Researcher: How does an antibody grip a surface where acidic, basic and amide side chains lie among a few hydrophobic ones, so that covering it takes water away from polar groups? That is the problem at this helix-and-loop site on Enterococcus 3-oxoacyl-[acyl-carrier-protein] reductase.

Target: MDYDESAIDRVLQINIKGATIFSKFFIQHLIDKETQGRIINISSISGQEGSSDALYGLSKAALLGLTKSLALRFSPQVLVNAVAPTMVDTEMMATIPEWRKKEYQQHHLIKDPVLPSDVADTVHFLLSEESSHYTGATFDLNNGGYLR

Starting antibody Fv: VH: EVQLQESGPSLVKPSQTLSLTCSVTGDTDKIKGVSWIRKFPGNKLEYMGYILKSGAVYYHPSLKSRISITRDTSKNQYYLQLNSVTTEDTATYYCASRSGDVWGAGTTVTVSS VL: DIVLTQSPATLSVTPGDSVSLSCRASQSILNFLHWYQQKSHESPRLLIKYASTLLSGIPSRFSGSGSGTDFTLSINSVETEDFGMYFCQQLFNNPLTFGGGTKLEIK

Co-folded model of the target and the binder:
Amino acid sequence: MDYDESAIDRVLQINIKGATIFSKFFIQHLIDKETQGRIINISSISGQEGSSDALYGLSKAALLGLTKSLALRFSPQVLVNAVAPTMVDTEMMATIPEWRKKEYQQHHLIKDPVLPSDVADTVHFLLSEESSHYTGATFDLNNGGYLR
Amino acid sequence: EVQLQESGPSLVKPSQTLSLTCSVTGDTDKIKGVSWIRKFPGNKLEYMGYILKSGAVYYHPSLKSRISITRDTSKNQYYLQLNSVTTEDTATYYCASRSGDVWGAGTTVTVSS
Amino acid sequence: DIVLTQSPATLSVTPGDSVSLSCRASQSILNFLHWYQQKSHESPRLLIKYASTLLSGIPSRFSGSGSGTDFTLSINSVETEDFGMYFCQQLFNNPLTFGGGTKLEIK
């Protein structure tokens, strides 16, 4: 673990506390306006199976727990779900070593890369009326790379 | 301004069904859902449940087997039905906006033989 | 169920006194707590939402504070129109619950 204590504190404050506080104020707004709403947390396969970056994995796993807790406490007015994608093919992927890209690909059952538009399509479904019976769920968008 | 008004019987016999109506008048678009709350003798308040304009409902677990909350959006009316009442259901029944800033005047229902 | 314990059950005061009413939750509810006033023969009236936000039209002598488990409604210089019942309500977890109430009465 390459983080000092102040780096650990920053990750926790930004990634976990920030998401929690934002969710709190959003839910207060929904209650005040008497409207239904939806929260979709973007987690990661790393939050499910672990990560060599321990704080990244921790932060993404925390979002899965937050998803379940908020769904439990604020249903049916607020639906709360998560998407846990594998490595998403972005411009950032050019900075990732080829051996690491191959490591992910070895575990994928679907060999085409997951694109940002694939994540957006899942989020769009979770914002639609067609998904009205999902809350507290995690959607594994990982080409079969992690089965549970 | 928006107003809520409860209506229904003031006396119901044990084992019967209590049926109440909450009518919304005035600026009806300000009400996106209705809560039902009752106040027992002795000043105890119980949150019974709510319905949103969308039809989404929540019921207090202790009432879930006998309560029904419904609405007719075209009439701006919301309904409470409580089956198999006992004398312990004697209370003043209120409808309120989901946010809690608008309440009806309340209606007192006595369950007695 | 989250239990809200209000104390004292009855508070007898003279107009002009300043008072504090307590509401304690059986577990943390963050700031998801509302305060209501109910006078004789009236429906409840929302005074404060989310522990400390005073509703428009409520006199500034009312204020709310607290978070987590301990909450306080304060009335600075009680007026004769303030006598009645005060209830807290939590909105953090289903079932939504009310406290048992505090009766504010003239001494």

Modeller: All structures and binding effects here are computed, and none has been tested experimentally. Numbering is sequential along each chain rather than by an antibody scheme. Binder residues carry VH or VL; the others belong to the target.

Researcher: How do you rate VH I31V + VL F32M?

Modeller: Very harmful to binding, the predictions say. VL F32 rests against target K24, Q28 and F74, while VH I31 only grazes E34. The variant has no reliable bound structure. Losing the aromatic ring seems the likelier cause, but the two mutations are not separated.

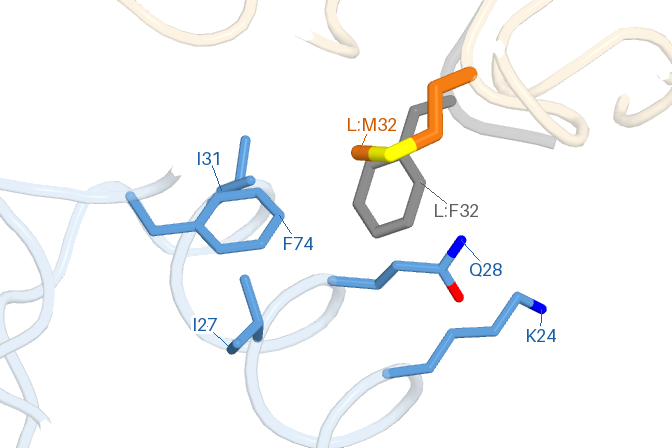
VL F32M near target K24, Q28 and F74, with the old side chain gray, the new one orange and target residues blue. In every panel, a dashed line is a polar contact in that particular model; a bond that most other predictions lack is treated as absent in the text.

Researcher: Does VH R98G strengthen binding?

Modeller: No, predicted binding gets much weaker. In CDR-H3, VH R98 lies against target E34, makes a backbone hydrogen bond to it, and also bonds to Q77. Glycine removes the side chain and may loosen the loop, which could explain why no convincing complex emerges.

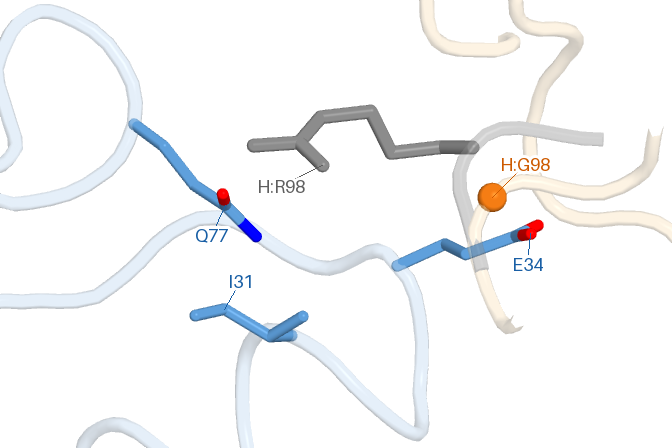
VH R98G with target I31, E34 and Q77.

Researcher: Is the VH V57H variant a weaker or stronger partner?

Modeller: Much weaker, it appears from the model, and its placement is uncertain. VH V57 in CDR-H2 hardly reaches target P76, so the contacts don't explain the loss.

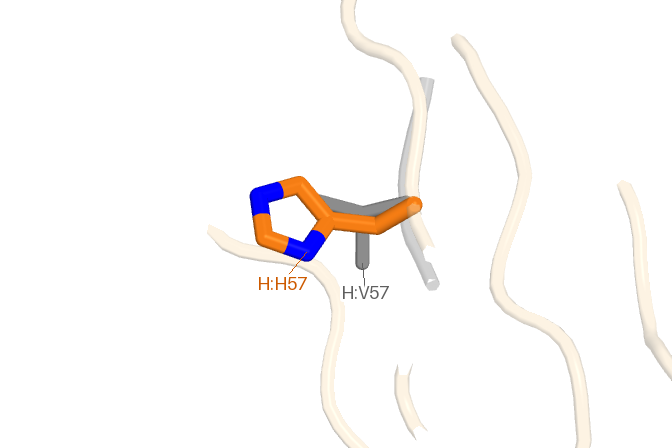
VH V57H, with no target residue close enough to be drawn.

Researcher: How would you rate VL N93D?

Modeller: Most likely very harmful, with no dependable binding mode predicted. VL N93 in CDR-L3 sits against target R73. An aspartate beside an arginine looks attractive, but perhaps it loses water here without the geometry for a compensating salt bridge.

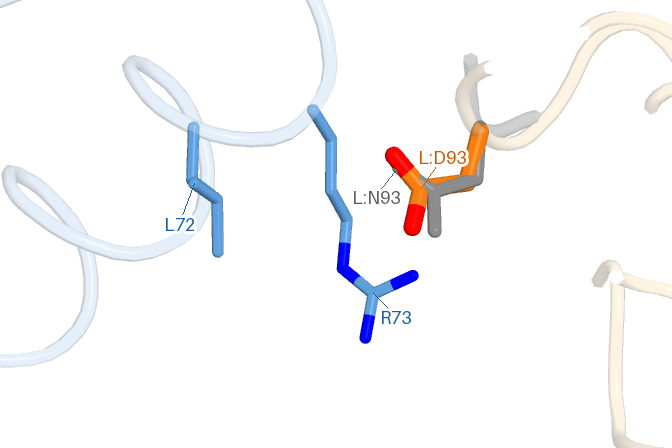
VL N93D laid onto the earlier design's pose, beside target L72 and R73.

Researcher: Does VH S99R tighten binding?

Modeller: No, binding is expected to weaken greatly. VH S99 in CDR-H3 hydrogen-bonds to target E34 through both backbone and side chain. Arginine offers a complementary charge, but is probably too large for this close fit, and the variant cannot be placed reliably.

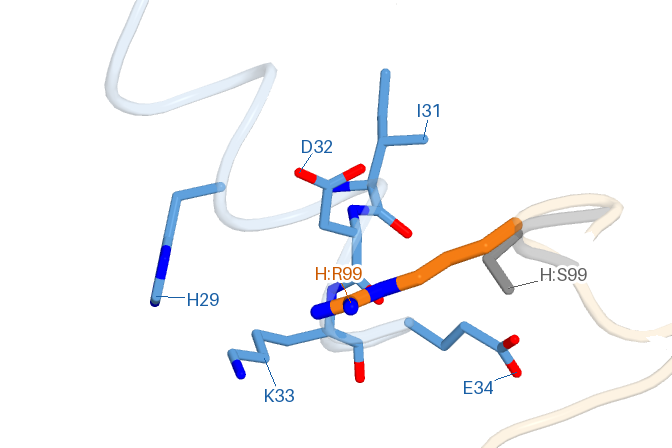
VH S99R laid onto the earlier design's pose, near target D32, K33 and E34.

Researcher: Does VH A56P make a weaker or stronger partner?

Modeller: A much stronger one, by prediction. VH A56 in CDR-H2 touches target P76, and proline keeps that contact while adding Q36. Elsewhere, VH S99 now meets target D32, and VL F92 meets F74. The ring plausibly fills space and steadies the loop. This design becomes the parent sequence, on which the next mutations are made.

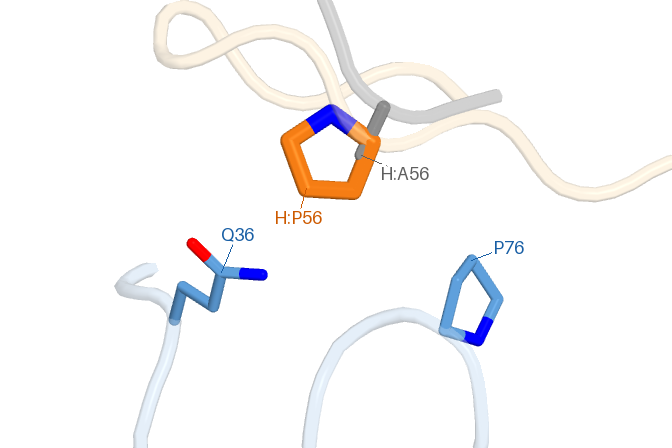
VH A56P with target Q36 and P76.

Researcher: What is your rating of VH Y50W + VH L52F?

Modeller: Strongly harmful to predicted binding. In the parent sequence, VH Y50 contacts target P76 and Q77 and hydrogen-bonds to the Q77 backbone, while VH L52 lies against Q36 and Q77. Enlarging both CDR-H2 residues may crowd this loop, and it removes the tyrosine hydroxyl. There is no trustworthy structure to show which matters.

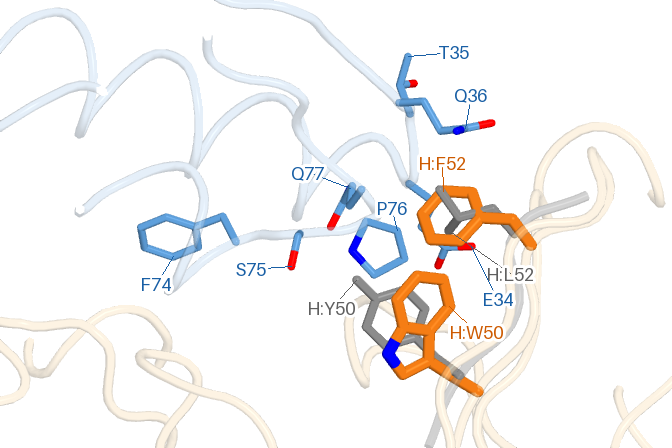
VH Y50W + VH L52F near target Q36, P76 and Q77.

Researcher: Does VH Y58W + VL Y50T strengthen binding?

Modeller: No, computed binding falls sharply, leaving no clear pose. VH Y58 touches target P76. VL Y50 in CDR-L2 lies along Q28 and D32, hydrogen-bonding to the Q28 backbone and to D32. Threonine is probably too short to do that, though the tryptophan may share the blame.

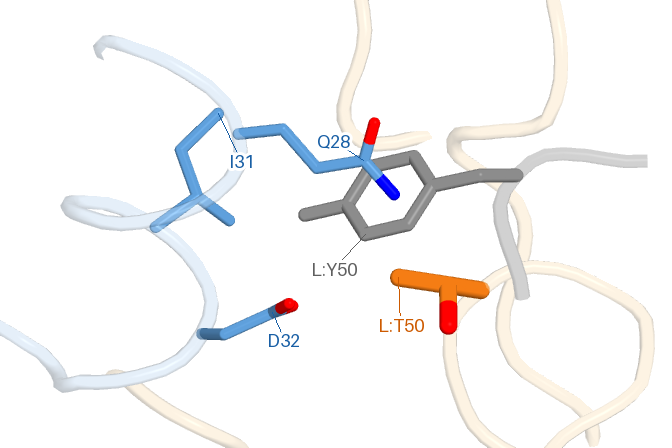
VL Y50T with target Q28, I31 and D32.

Researcher: Is VH S54Q + VL N31D a weaker or stronger partner?

Modeller: Stronger, the prediction suggests. VH S54 only brushes target Q36, whereas the longer glutamine rests on T35 and Q36 and hydrogen-bonds to the Q36 backbone. In CDR-L1, VL D31 keeps the asparagine's hydrogen bond to target Q28 and adds a salt bridge with K24. Either could account for the gain, and both enter the parent sequence.

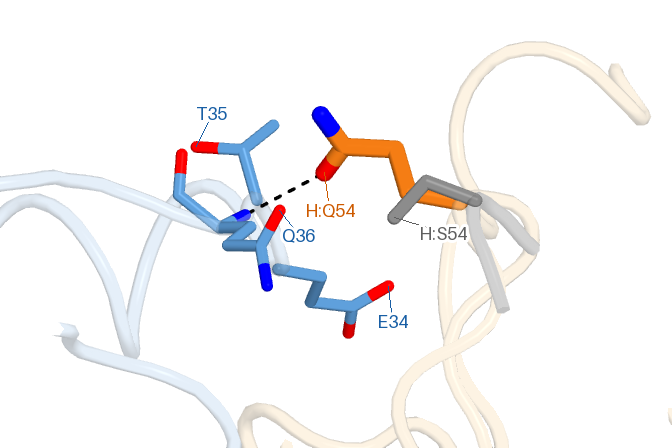
VH S54Q with target E34, T35 and Q36.

Researcher: How do you rate VH D101Y + VL N94Q + VL L96E?

Modeller: Beneficial, most likely, going by the model. VL Q94 keeps the asparagine's hydrogen bonds to the backbone of target R73 and S75, and also leans on R73. VH Y101 only skims D32, where the aspartate has no steady contact, but removing a negative charge near this acidic stretch may help. VL position 96 makes no lasting contact either way.

Elsewhere, VH S97 gains a hydrogen bond to target E34 and VH L52 reaches T35, while VH Y58 loses P76. No single mutation can take the credit, and all three join the parent sequence.

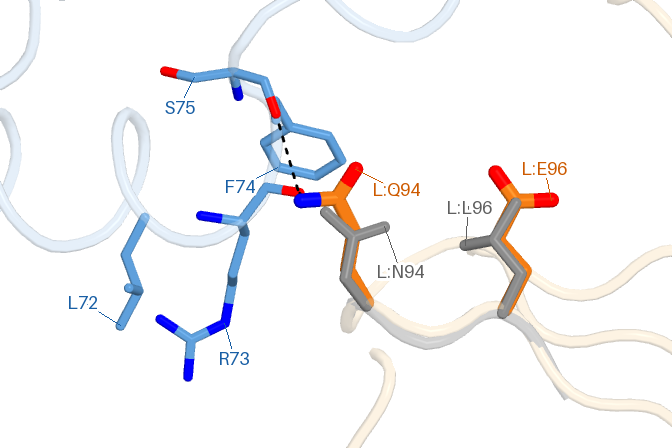
VL N94Q + VL L96E near target R73, F74 and S75.

Researcher: Does VH S97R improve binding?

Modeller: No, predicted binding stays about the same. The serine's hydrogen bond to target E34 gives way to a salt bridge and packing against the same residue, but VH R98 loses its backbone hydrogen bond to E34. Gain and loss may cancel, and the parent sequence keeps serine.

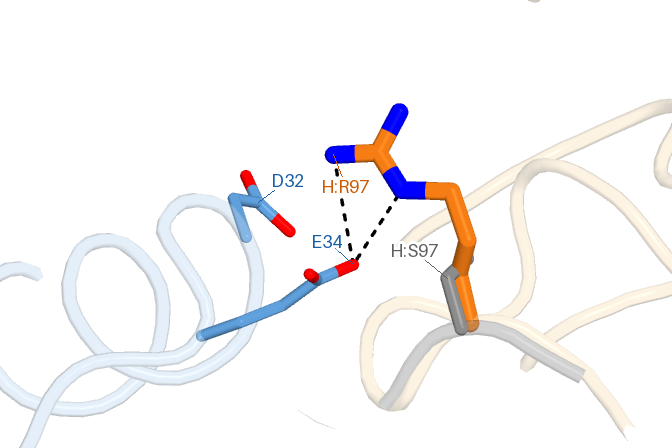
VH S97R with target D32 and E34.

Researcher: Is VL Y50G + VL F92W + VL Q94W a weaker or stronger partner?

Modeller: Far weaker, it appears, with no credible complex predicted. Glycine removes the ring and hydroxyl that VL Y50 presents to target Q28 and D32. The tryptophans add bulk where VL F92 meets R73 and F74 and where VL Q94 bonds to the target backbone. Lost contacts, crowding or both could be responsible.

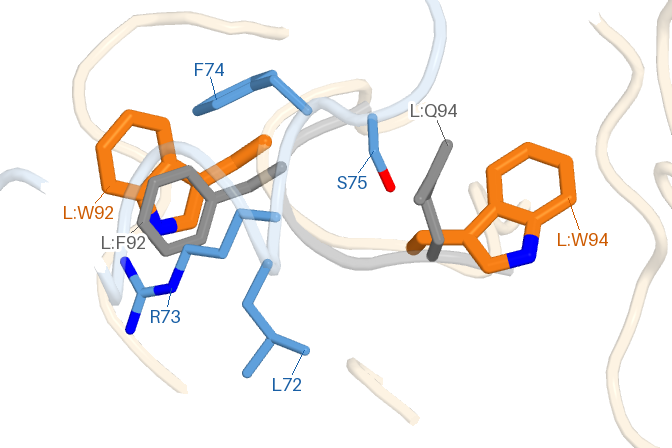
VL F92W + VL Q94W near target R73, F74 and S75.

Researcher: How would you rate VL F92M on its own?

Modeller: Most likely neutral for modelled binding. Phenylalanine presses on target R73 and F74, while methionine makes only glancing contact. Neighbouring VL N93 picks up contact with R73, which may compensate. The parent sequence retains phenylalanine.

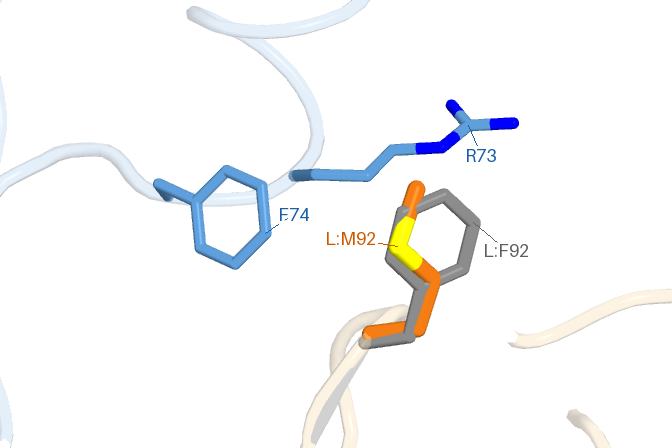
VL F92M with target R73 and F74.

Researcher: Does VH Y50F + VH S99N + VL D31K strengthen binding?

Modeller: No, it is predicted to be much weaker, with no settled pose. Phenylalanine lacks the hydroxyl for VH Y50's bond to the target Q77 backbone. Asparagine may disturb the fit of VH S99 against D32 and E34. Lysine replaces VL D31, the salt-bridge partner of target K24, with a like charge. Any of these could contribute.

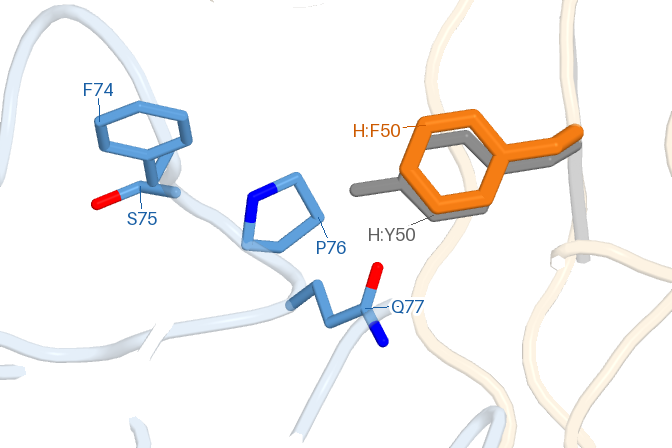
VH Y50F laid onto the earlier design's pose, near target P76 and Q77.

Researcher: Is VH R98Y + VL F32Y + VL Y50K weaker or stronger?

Modeller: Much weaker, according to the prediction. VH R98 loses the side chain that bonds to target Q77. VL F32 gains a hydroxyl where it nestles among K24, I27, Q28 and F74, a partly hydrophobic patch. Lysine at VL position 50 could pair with D32, but gives up the tyrosine ring. Without a reliable structure, these remain possible explanations only.

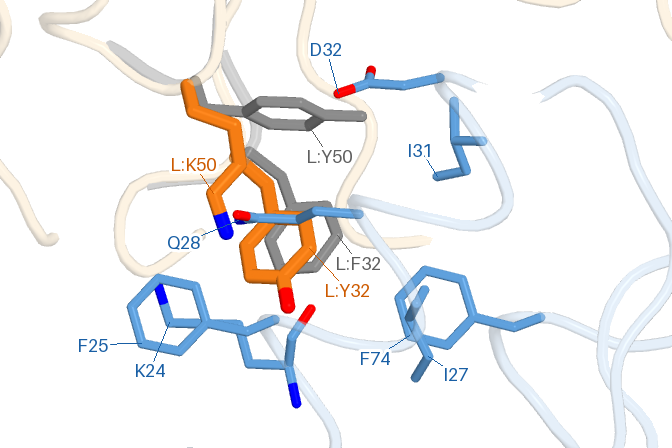
VL F32Y + VL Y50K laid onto the earlier design's pose, near target K24, I27, Q28, D32 and F74.

Researcher: What is your rating of VH Y101H?

Modeller: Neutral, as far as the prediction goes. Tyrosine scarcely touches target D32, and histidine makes no persistent contact, so there seems little to lose. Tyrosine stays in the parent sequence.

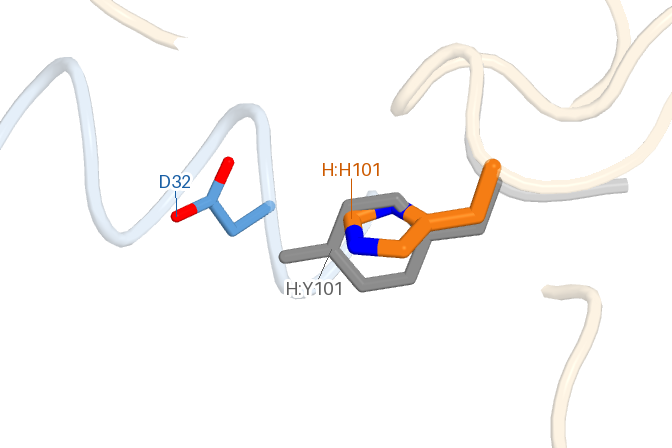
VH Y101H with target D32.

Researcher: Does VH L52V strengthen binding?

Modeller: No, modelled binding gets much weaker. Leucine spans target T35, Q36 and Q77, while the shorter valine only just reaches Q36 and Q77. VH Q54 also loses its contacts with T35 and Q36, including the hydrogen bond. The leucine's length apparently supports its neighbour's interactions as well as its own.

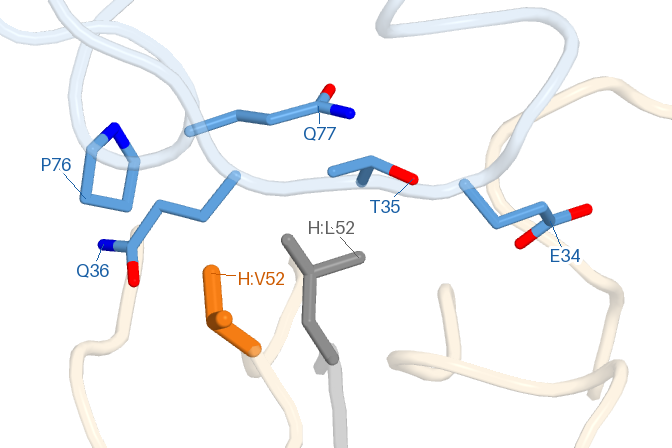
VH L52V near target T35, Q36 and Q77.

Researcher: Which design comes out best overall?

Modeller: The one carrying VH S54Q + VH A56P + VH D101Y + VL N31D + VL N94Q + VL L96E, which is predicted to bind far better than the starting antibody.

Its sequence: VH: EVQLQESGPSLVKPSQTLSLTCSVTGDTDKIKGVSWIRKFPGNKLEYMGYILKQGPVYYHPSLKSRISITRDTSKNQYYLQLNSVTTEDTATYYCASRSGYVWGAGTTVTVSS VL: DIVLTQSPATLSVTPGDSVSLSCRASQSILDFLHWYQQKSHESPRLLIKYASTLLSGIPSRFSGSGSGTDFTLSINSVETEDFGMYFCQQLFNQPETFGGGTKLEIK

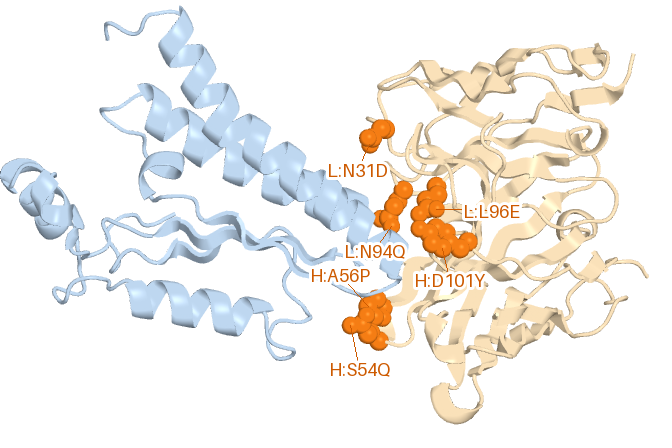
The whole final complex, with the target pale blue, the binder pale orange and side chains that differ from the start as orange spheres.

Researcher: So what does this target want from a binder?

Modeller: The predictions favor surrounding target E34 with hydrogen bonds, from the backbones of VH K32, VH G33, VH R98 and VH S99 and from small hydroxyl side chains at VH 97 and VH 99. Along the target loops at T35, Q36, P76 and Q77, they favor leucine at VH 52, proline at VH 56 and arginine at VH 98. Tyrosine at VH 50 and glutamine at VH 54 bond to the target backbone there.

On the light chain, they favor an acid at VL 31 facing K24, phenylalanine at VL 32 and tyrosine at VL 50 against the helix around Q28, and glutamine at VL 94 reaching the R73 and S75 backbone. These preferences, like those at VH 50 and VH 54, rest on combined mutations. Framework VL K49 supplies a salt bridge to target D32, and VL 92 accepts phenylalanine or methionine.

The predictions argue against shortening VH L52, stripping VH R98 of its side chain, enlarging VH 50 and VH 52 together, or putting histidine at VH 57. They also discourage adding a charge merely because its opposite is nearby, as with VH S99R and VL N93D. They favor side chains that add contact while leaving the existing hydrogen bonds in place.